Reading substitutions in a minibinder for a pili protein

The target, a secreted pili protein from Nostocales: MNGQKLLLISGTIITSNLLISPALCQCSVSSTSVIFGNYDVFSNTPTTSTGSITYDCSAASPTPTLITIDLSPGNSAAYNARELRSINDVINYNLYLDAGGQFIWGNGTNSQHYTSSNLSATVTIYGIIPARQNVKVGNYTDSITATINF

The starting binder, a 71-residue miniprotein: MKIDFEFFGEANLGDLEFRKRILEELEKVENLEELEYIYRVFINKRKSFSDKFNREVERIYREIRKRLRKQ

Folding the sequences together gives this model.
């Protein structure tokens, strides 16, 4: 009896969880960061890396017909000119839908965005730092917000 | 309905053997544009190097520039 009391958390059924859980939004979302590692100022080749966004809207009600994912411009406020920033300097970079860096991933205005009828997917984020940026030693970061619309 | 979340992009300039790399890159340079880029990288870092090393790089830079201008 006592072990079931702990598992029953039914004393917390007083919890209004039933009222909250069901209806309104049932997409789950997770991500992995784009981590470039070392940037070599002497290299003639871009530095590239990937991250991901995983979503599952299969339990959403009503069932979505279209999923879009927007990325924010980051600290630079410009989709065509994202910046990784340190205390002392900036590195120009961007985020793309494709490995070739042809389609900037943004919000669909002056950029592209992810669009799909799939209710779940893992979507790759392609990061590219152009070569030959003569920047100071430091740790460089940017913060990106992703918005999933369905 | 919208769901927001965050992720980071990050890059680090690692601790490189810049003295060795500067000399290696100077050896490989084939035109004035590349030479001037390598020299600017050196200028950004030279306060971290000895005076002896810095004078050596300046000497090598001038020799290479002279050679490339004759081409």
């Amino acid at each position: 009896m006592n072990g079931q009391k702990l598992l029953l958390i039914s004393g917390t059924i007083i919890t209004s969880n039933l009222l909250i859980s069901p209806a309104l939004c049932q997409c789950s979302v997770s991500s992995t960061s784009v981590i470039f590692g070392n940037y070599d100022v002497f290299s003639n080749t871009p530095t590239t890396s990937t991250g991901s966004i995983t979503y599952d809207c299969s339990a959403a009600s009503p069932t979505p017909t279209l999923i879009t994912i927007d990325l924010s411009p980051g600290n630079s406020a410009a989709y065509n000119a994202r910046e990784l920033r340190s205390i002392n300097d900036v590195i120009n970079y961007n985020l793309y839908l494709d490995a070739g860096g042809q389609f900037i991933w943004g919000n669909g205005t002056n950029s592209q965005h992810y669009t799909s009828s799939n209710l779940s997917a893992t979507v790759t984020i392609y990061g590219i730092i152009p070569a030959r940026q003569n920047v100071k030693v430091g740790n460089y970061t940017d913060s990106i917000t992703a918005t999933i619309n369905f | 309905m919208k769901i927001d979340f965050e992720f980071f992009g990050e890059a680090n300039l690692g601790d490189l053997e810049f003295r060795k790399r500067i000399l290696e890159e100077l050896e490989k340079v084939e035109n004035l544009e590349e030479l001037e880029y390598i020299y600017r990288v050196f200028i950004n870092k030279r306060k971290s190097f000895s005076d002896k090393f810095n004078r050596e790089v300046e000497r090598i830079y001038r020799e290479i520039r002279k050679r490339l201008r004759k081409q």

The binder's first strand lies between target strands, pairing mainly with residues 138–150, while two helices meet the target loops around Phe42 and Asn134. Every structure and binding verdict here comes from computation, not experiment. Substitutions are always in the binder, and each variant is compared with the parent sequence, the best design so far.

Q: Is lysine 2 to arginine, with tyrosine 37 to phenylalanine, an upgrade?

A: Yes, a predicted upgrade, and both are kept. On the strand, Arg2 still touches target Thr147 but leaves Asn149. On the second helix, Phe37 lacks the hydroxyl that bonded to target Val41's backbone and makes nonpolar contact there instead. Binder Glu34 also gains a salt bridge to target Arg132. Neither substitution can be credited alone.

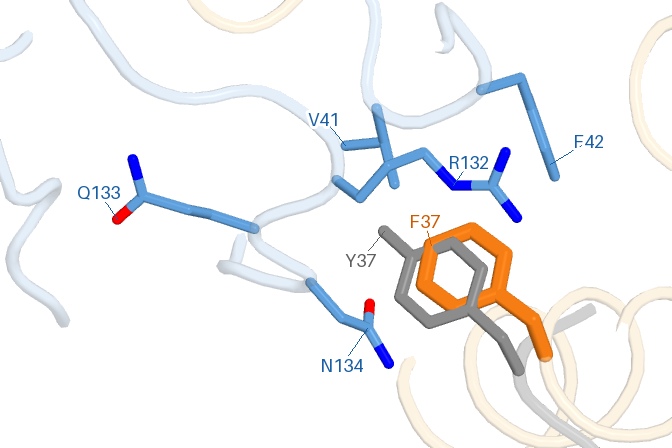
Tyrosine 37 to phenylalanine near target Val41 and Arg132, with the old side chain gray, the new one orange and target residues blue. Dashes in these pictures mark polar contacts in a single prediction; the description keeps to bonds found in a majority of the models.

Q: Which direction does binding move with alanine 11 to arginine and glutamate 25 to aspartate?

A: Sharply downward, by prediction, with no reliable placement. In the parent, Ala11 rests against target Phe36 and pairs its backbone with Tyr140, while helical Glu25 touches target Phe42. A long, charged arginine may not fit beside Phe36.

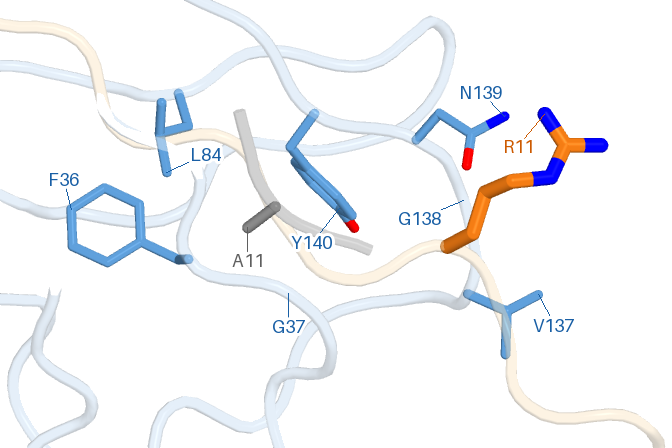
Alanine 11 to arginine, overlaid on the parent's pose near target Phe36 and Tyr140.

Q: What is the expected binding outcome of alanine 11 to arginine with glutamate 25 to methionine?

A: Probably greatly diminished binding, again without a dependable pose. Changing the residue facing target Phe42 brings no rescue, casting suspicion on the shared arginine.

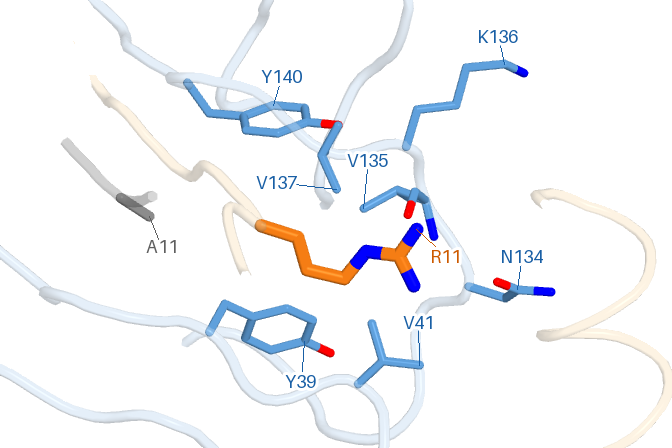
Alanine 11 to arginine, overlaid on the parent's pose near target Tyr39 and Tyr140.

Q: Is a variant with arginine 2 to lysine, phenylalanine 5 to isoleucine, glutamate 10 to lysine and valine 41 to asparagine predicted to be the better binder?

A: Yes, predicted better, and it becomes the parent. Lys2 regains target Asn149. Ile5, a branched residue suited to strands, trades side-chain contact with target Ile53 and Ala146 for Ser30 and Ile148. Lys10 keeps its backbone pairing and reaches target Thr141. On the second helix, Asn41 swaps nonpolar contacts for a backbone hydrogen bond with target Asn134. The gain belongs to the group, and comes despite losing binder Glu34's salt bridge.

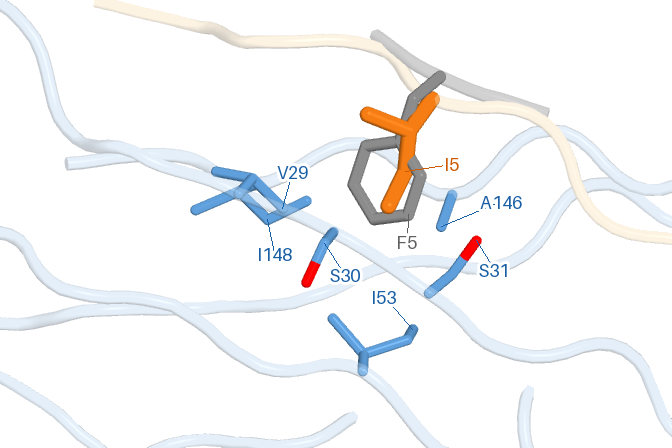
Phenylalanine 5 to isoleucine among target Val29, Ser30, Ser31 and Ile148.

Q: True or false: alanine 11 to phenylalanine, with phenylalanine 42 to tyrosine, strengthens binding.

A: False; predicted binding gets far weaker and the placement becomes uncertain. A ring at 11 could crowd target Phe36. The added hydroxyl at binder position 42, which touched target Val41, Phe42 and Asn134, may contribute too.

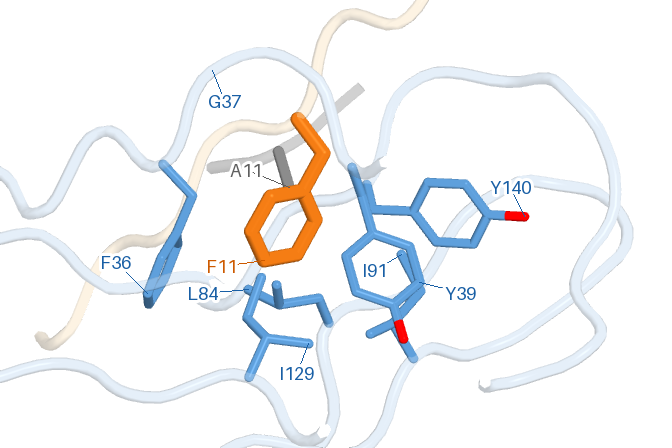
Alanine 11 to phenylalanine, overlaid on the parent's pose near target Phe36 and Tyr39.

Q: Is combining aspartate 4 to phenylalanine, asparagine 12 to histidine, phenylalanine 37 to aspartate and phenylalanine 42 to glutamate an upgrade?

A: No, a large predicted downgrade, with no trustworthy pose. Asp4 had hydrogen-bonded to target Thr147, and Asn12 paired with target Gly37 and Tyr39. The helical rings lay against target Arg132 and the Phe42 loop, so replacing them with acids plausibly removes useful nonpolar cover, though blame cannot be divided.

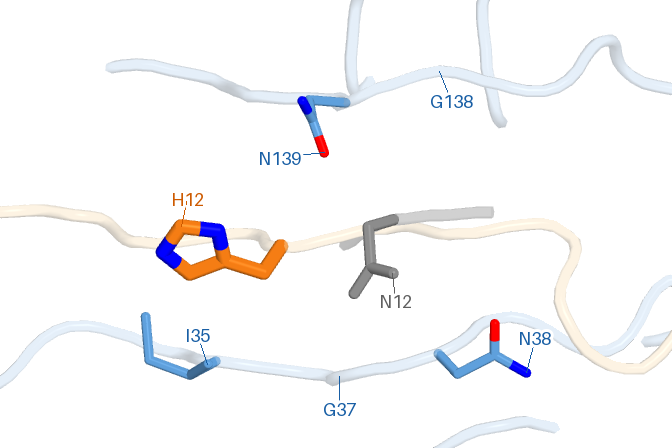
Asparagine 12 to histidine, overlaid on the parent's pose near target Gly37 and Asn38.

Q: Which direction does binding move with alanine 11 to glycine?

A: Steeply downward in the prediction, and the binder finds no settled position. This lone substitution removes the methyl group touching target Phe36 and makes the backbone more flexible. With the bulkier variants, it suggests a snug space that alanine just fills.

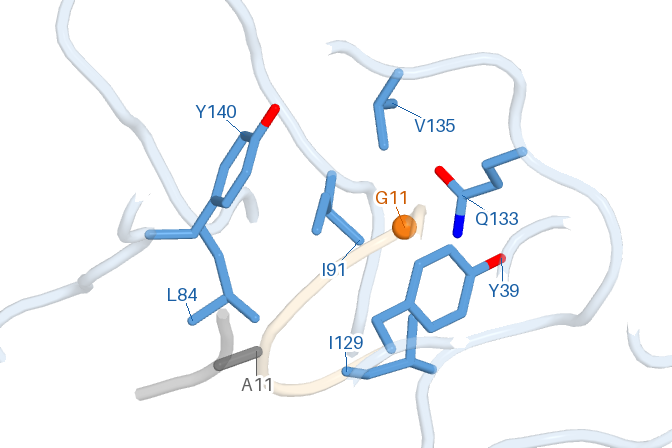
Alanine 11 to glycine, overlaid on the parent's pose near target Tyr39 and Tyr140.

Q: What is the expected binding outcome of aspartate 15 to serine with phenylalanine 49 to tyrosine?

A: Probably diminished binding. Position 15, on the first helix, only grazes target Val137 either way. The binder's loop residue Phe49 leaned on that valine, whereas the more polar Tyr49 holds no consistent contact, a likely source of the loss.

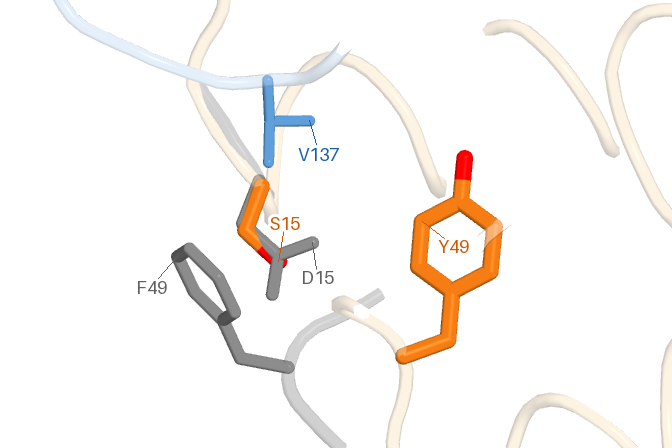
Aspartate 15 to serine and phenylalanine 49 to tyrosine near target Val137.

Q: Is the variant with lysine 2 to methionine and alanine 11 to glutamate predicted to be the better binder?

A: No, predicted far worse, with no credible placement. Lys2 had touched target Thr147 and Asn149, but the likelier trouble is forcing a charge against target Phe36.

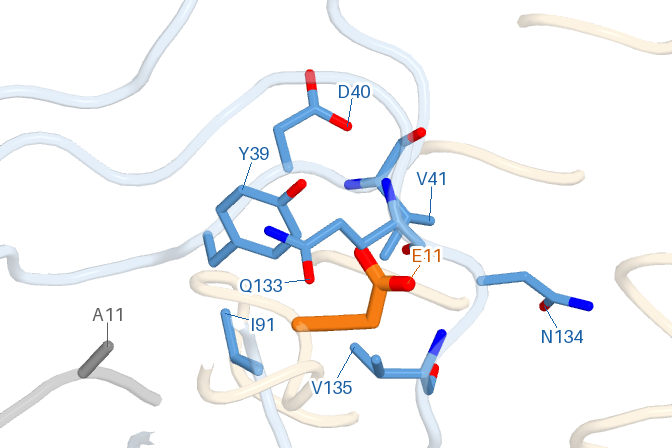
Alanine 11 to glutamate, overlaid on the parent's pose near target Tyr39 and Ile91.

Q: True or false: glutamate 25 to alanine strengthens binding.

A: False; predicted binding gets weaker. Alanine still touches target Phe42, so the contacts offer little explanation. Glutamate's longer side chain may cover the ring more fully.

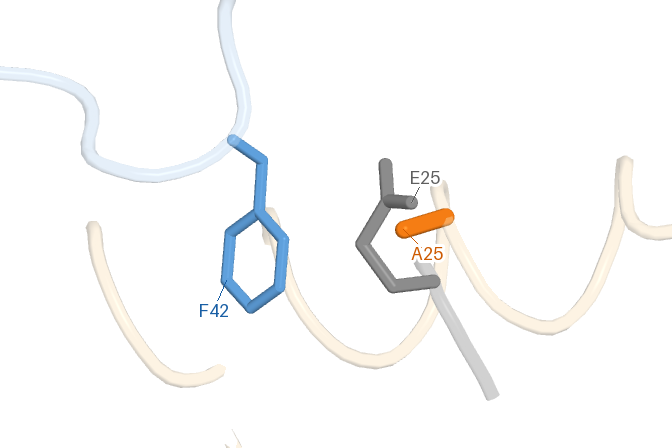
Glutamate 25 to alanine beside target Phe42.

Q: Is combining isoleucine 5 to valine, asparagine 12 to arginine, leucine 13 to valine and arginine 21 to methionine an upgrade?

A: No, a predicted downgrade. The smaller Val5 keeps target Val29 but loses Ser30, Ser31 and Ile148. Arg12 preserves the backbone pairing, while Val13 exchanges target Val135 for Tyr39, Lys136 and Tyr140. On the first helix, uncharged Met21 cannot keep the salt bridge to target Asp40. The losses at 5 and 21 are both plausible causes.

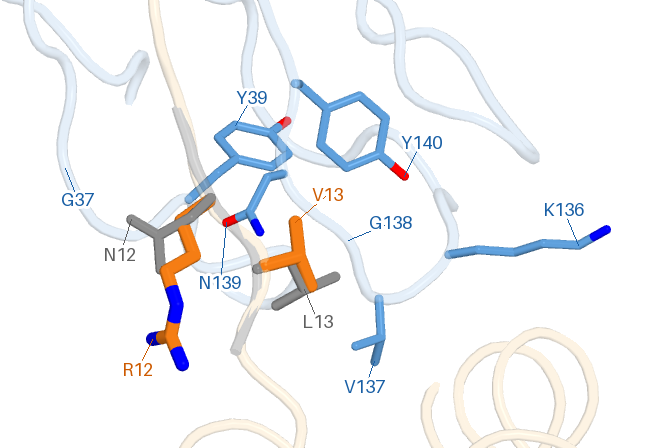
Leucine 13 to valine and asparagine 12 to arginine near target Tyr39, Val137 and Tyr140.

Q: Which direction does binding move with glutamate 25 to phenylalanine?

A: Downward, the prediction says. The new ring makes no lasting contact with target Phe42, although binder Ile38 and Ile43 now reach it. Since alanine also falls short, this helix position seems to prefer something long and polar.

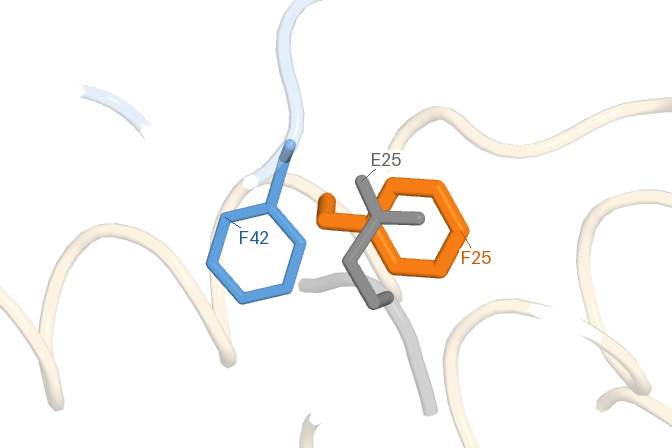
Glutamate 25 to phenylalanine near target Phe42.

Q: What is the expected binding outcome of lysine 2 to leucine, phenylalanine 7 to tyrosine, lysine 10 to phenylalanine and glutamate 25 to leucine?

A: Probably much diminished binding, with the pose unresolved. Binder Phe7 sat among target Leu71, Leu95, Ile125 and Ile144, an oily pocket where a hydroxyl would probably be costly to bury. The other substitutions remove charges beside target Thr147, Thr141 and Phe42, so tyrosine is only a suspect.

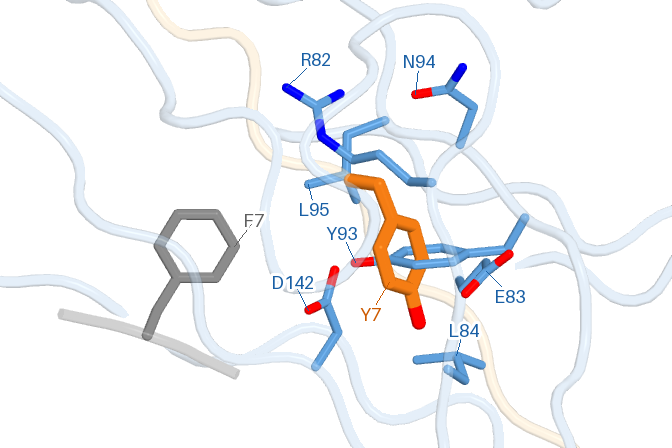
Phenylalanine 7 to tyrosine, overlaid on the parent's pose near target Leu84, Tyr93 and Leu95.

Q: Is the arginine 21 to lysine variant predicted to be the better binder?

A: Yes, predicted far better, and it is the new parent. Lysine keeps the salt bridge to target Asp40 and the contact with target Phe42, so local contacts do not explain the size of the gain. Its slimmer tip may let the binder settle differently: binder Phe8 reaches target Thr141, Leu13 reaches target Val41, and Glu34 again bridges to target Arg132, though some other contacts lapse.

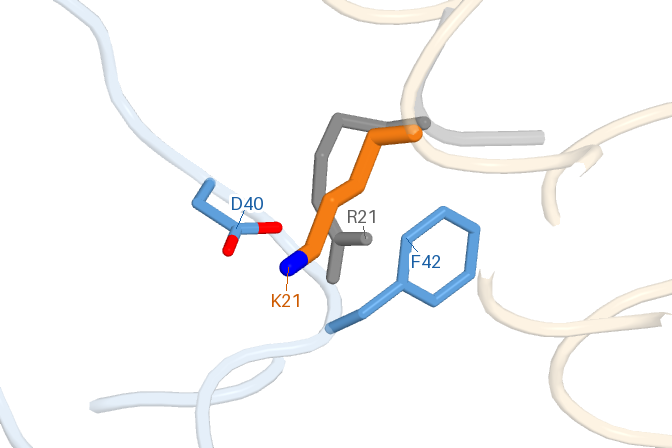
Arginine 21 to lysine beside target Asp40 and Phe42.

Q: True or false: isoleucine 3 to histidine strengthens binding.

A: False; predicted binding is essentially unchanged, and the parent stays. Histidine gives up nonpolar contact with target Cys27 and Phe150 but hydrogen-bonds to Cys27's backbone, apparently an even trade near the strand's end.

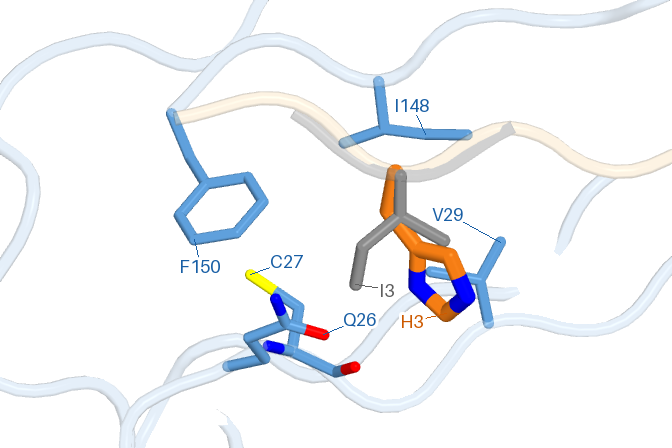
Isoleucine 3 to histidine near target Cys27, Val29 and Phe150.

Q: Is combining alanine 11 to leucine, glutamate 17 to glutamine, arginine 40 to histidine and lysine 45 to arginine an upgrade?

A: No, a large predicted downgrade. Leu11 reaches beyond target Phe36 to Tyr39, Ile91 and Ile129, but extra contact may mean crowding: neighboring binder Lys10 loses target Ile35 and Thr141. On the helices, Gln17 only brushes target Asn38, and His40 and Arg45 lose hydrogen bonds to target Asn134, so leucine may not be solely responsible.

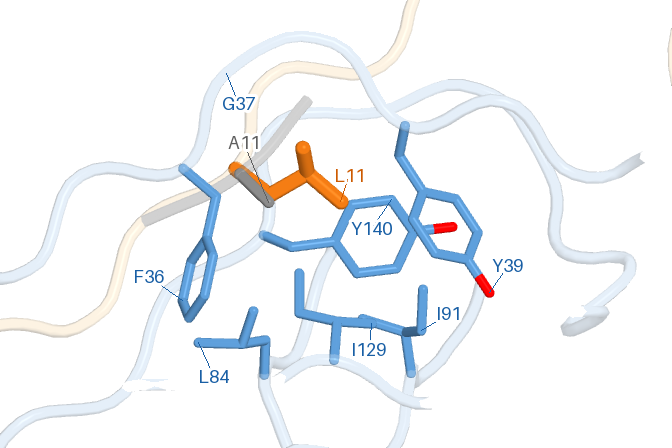
Alanine 11 to leucine among target Phe36, Tyr39, Ile91 and Ile129.

The best design overall is the arginine 21 to lysine variant, which also carries Ile5, Lys10, Phe37 and Asn41. It is predicted to bind far better than the start, with a confidently modelled interface.

Its sequence: MKIDIEFFGKANLGDLEFRKKILEELEKVENLEELEFIYRNFINKRKSFSDKFNREVERIYREIRKRLRKQ

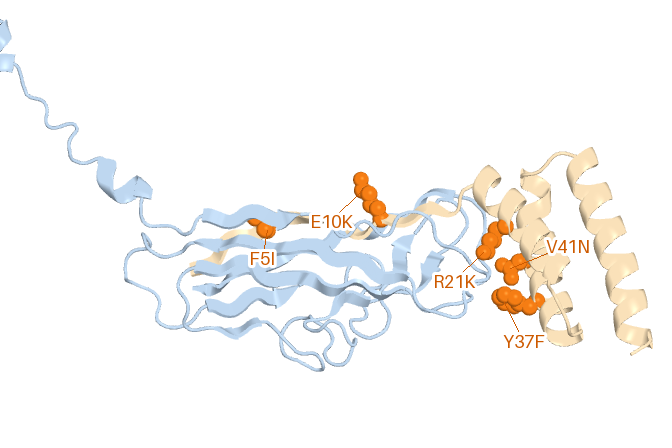
The final complex, with the target pale blue, the binder pale orange and side chains that differ from the start as orange spheres.

For this target, the predictions favor a binder strand that pairs along residues 1–13, with alanine at 11 against target Phe36, phenylalanine at 7 in the oily pocket and isoleucine at 5 beside target Val29. Position 3 tolerates histidine. On the helices, they favor lysine at 21 for target Asp40, glutamate at 25 and nonpolar residues around target Phe42, and hydrogen-bonding residues at 40, 44 and 45 for target Asn134. They argue against glycine or larger side chains at 11, and alanine or phenylalanine at 25. Less certainly, because these changes came in combinations, they discourage hydroxyls on the rings at 7 and 49, acids at 37 and 42, and losing the charge at 21.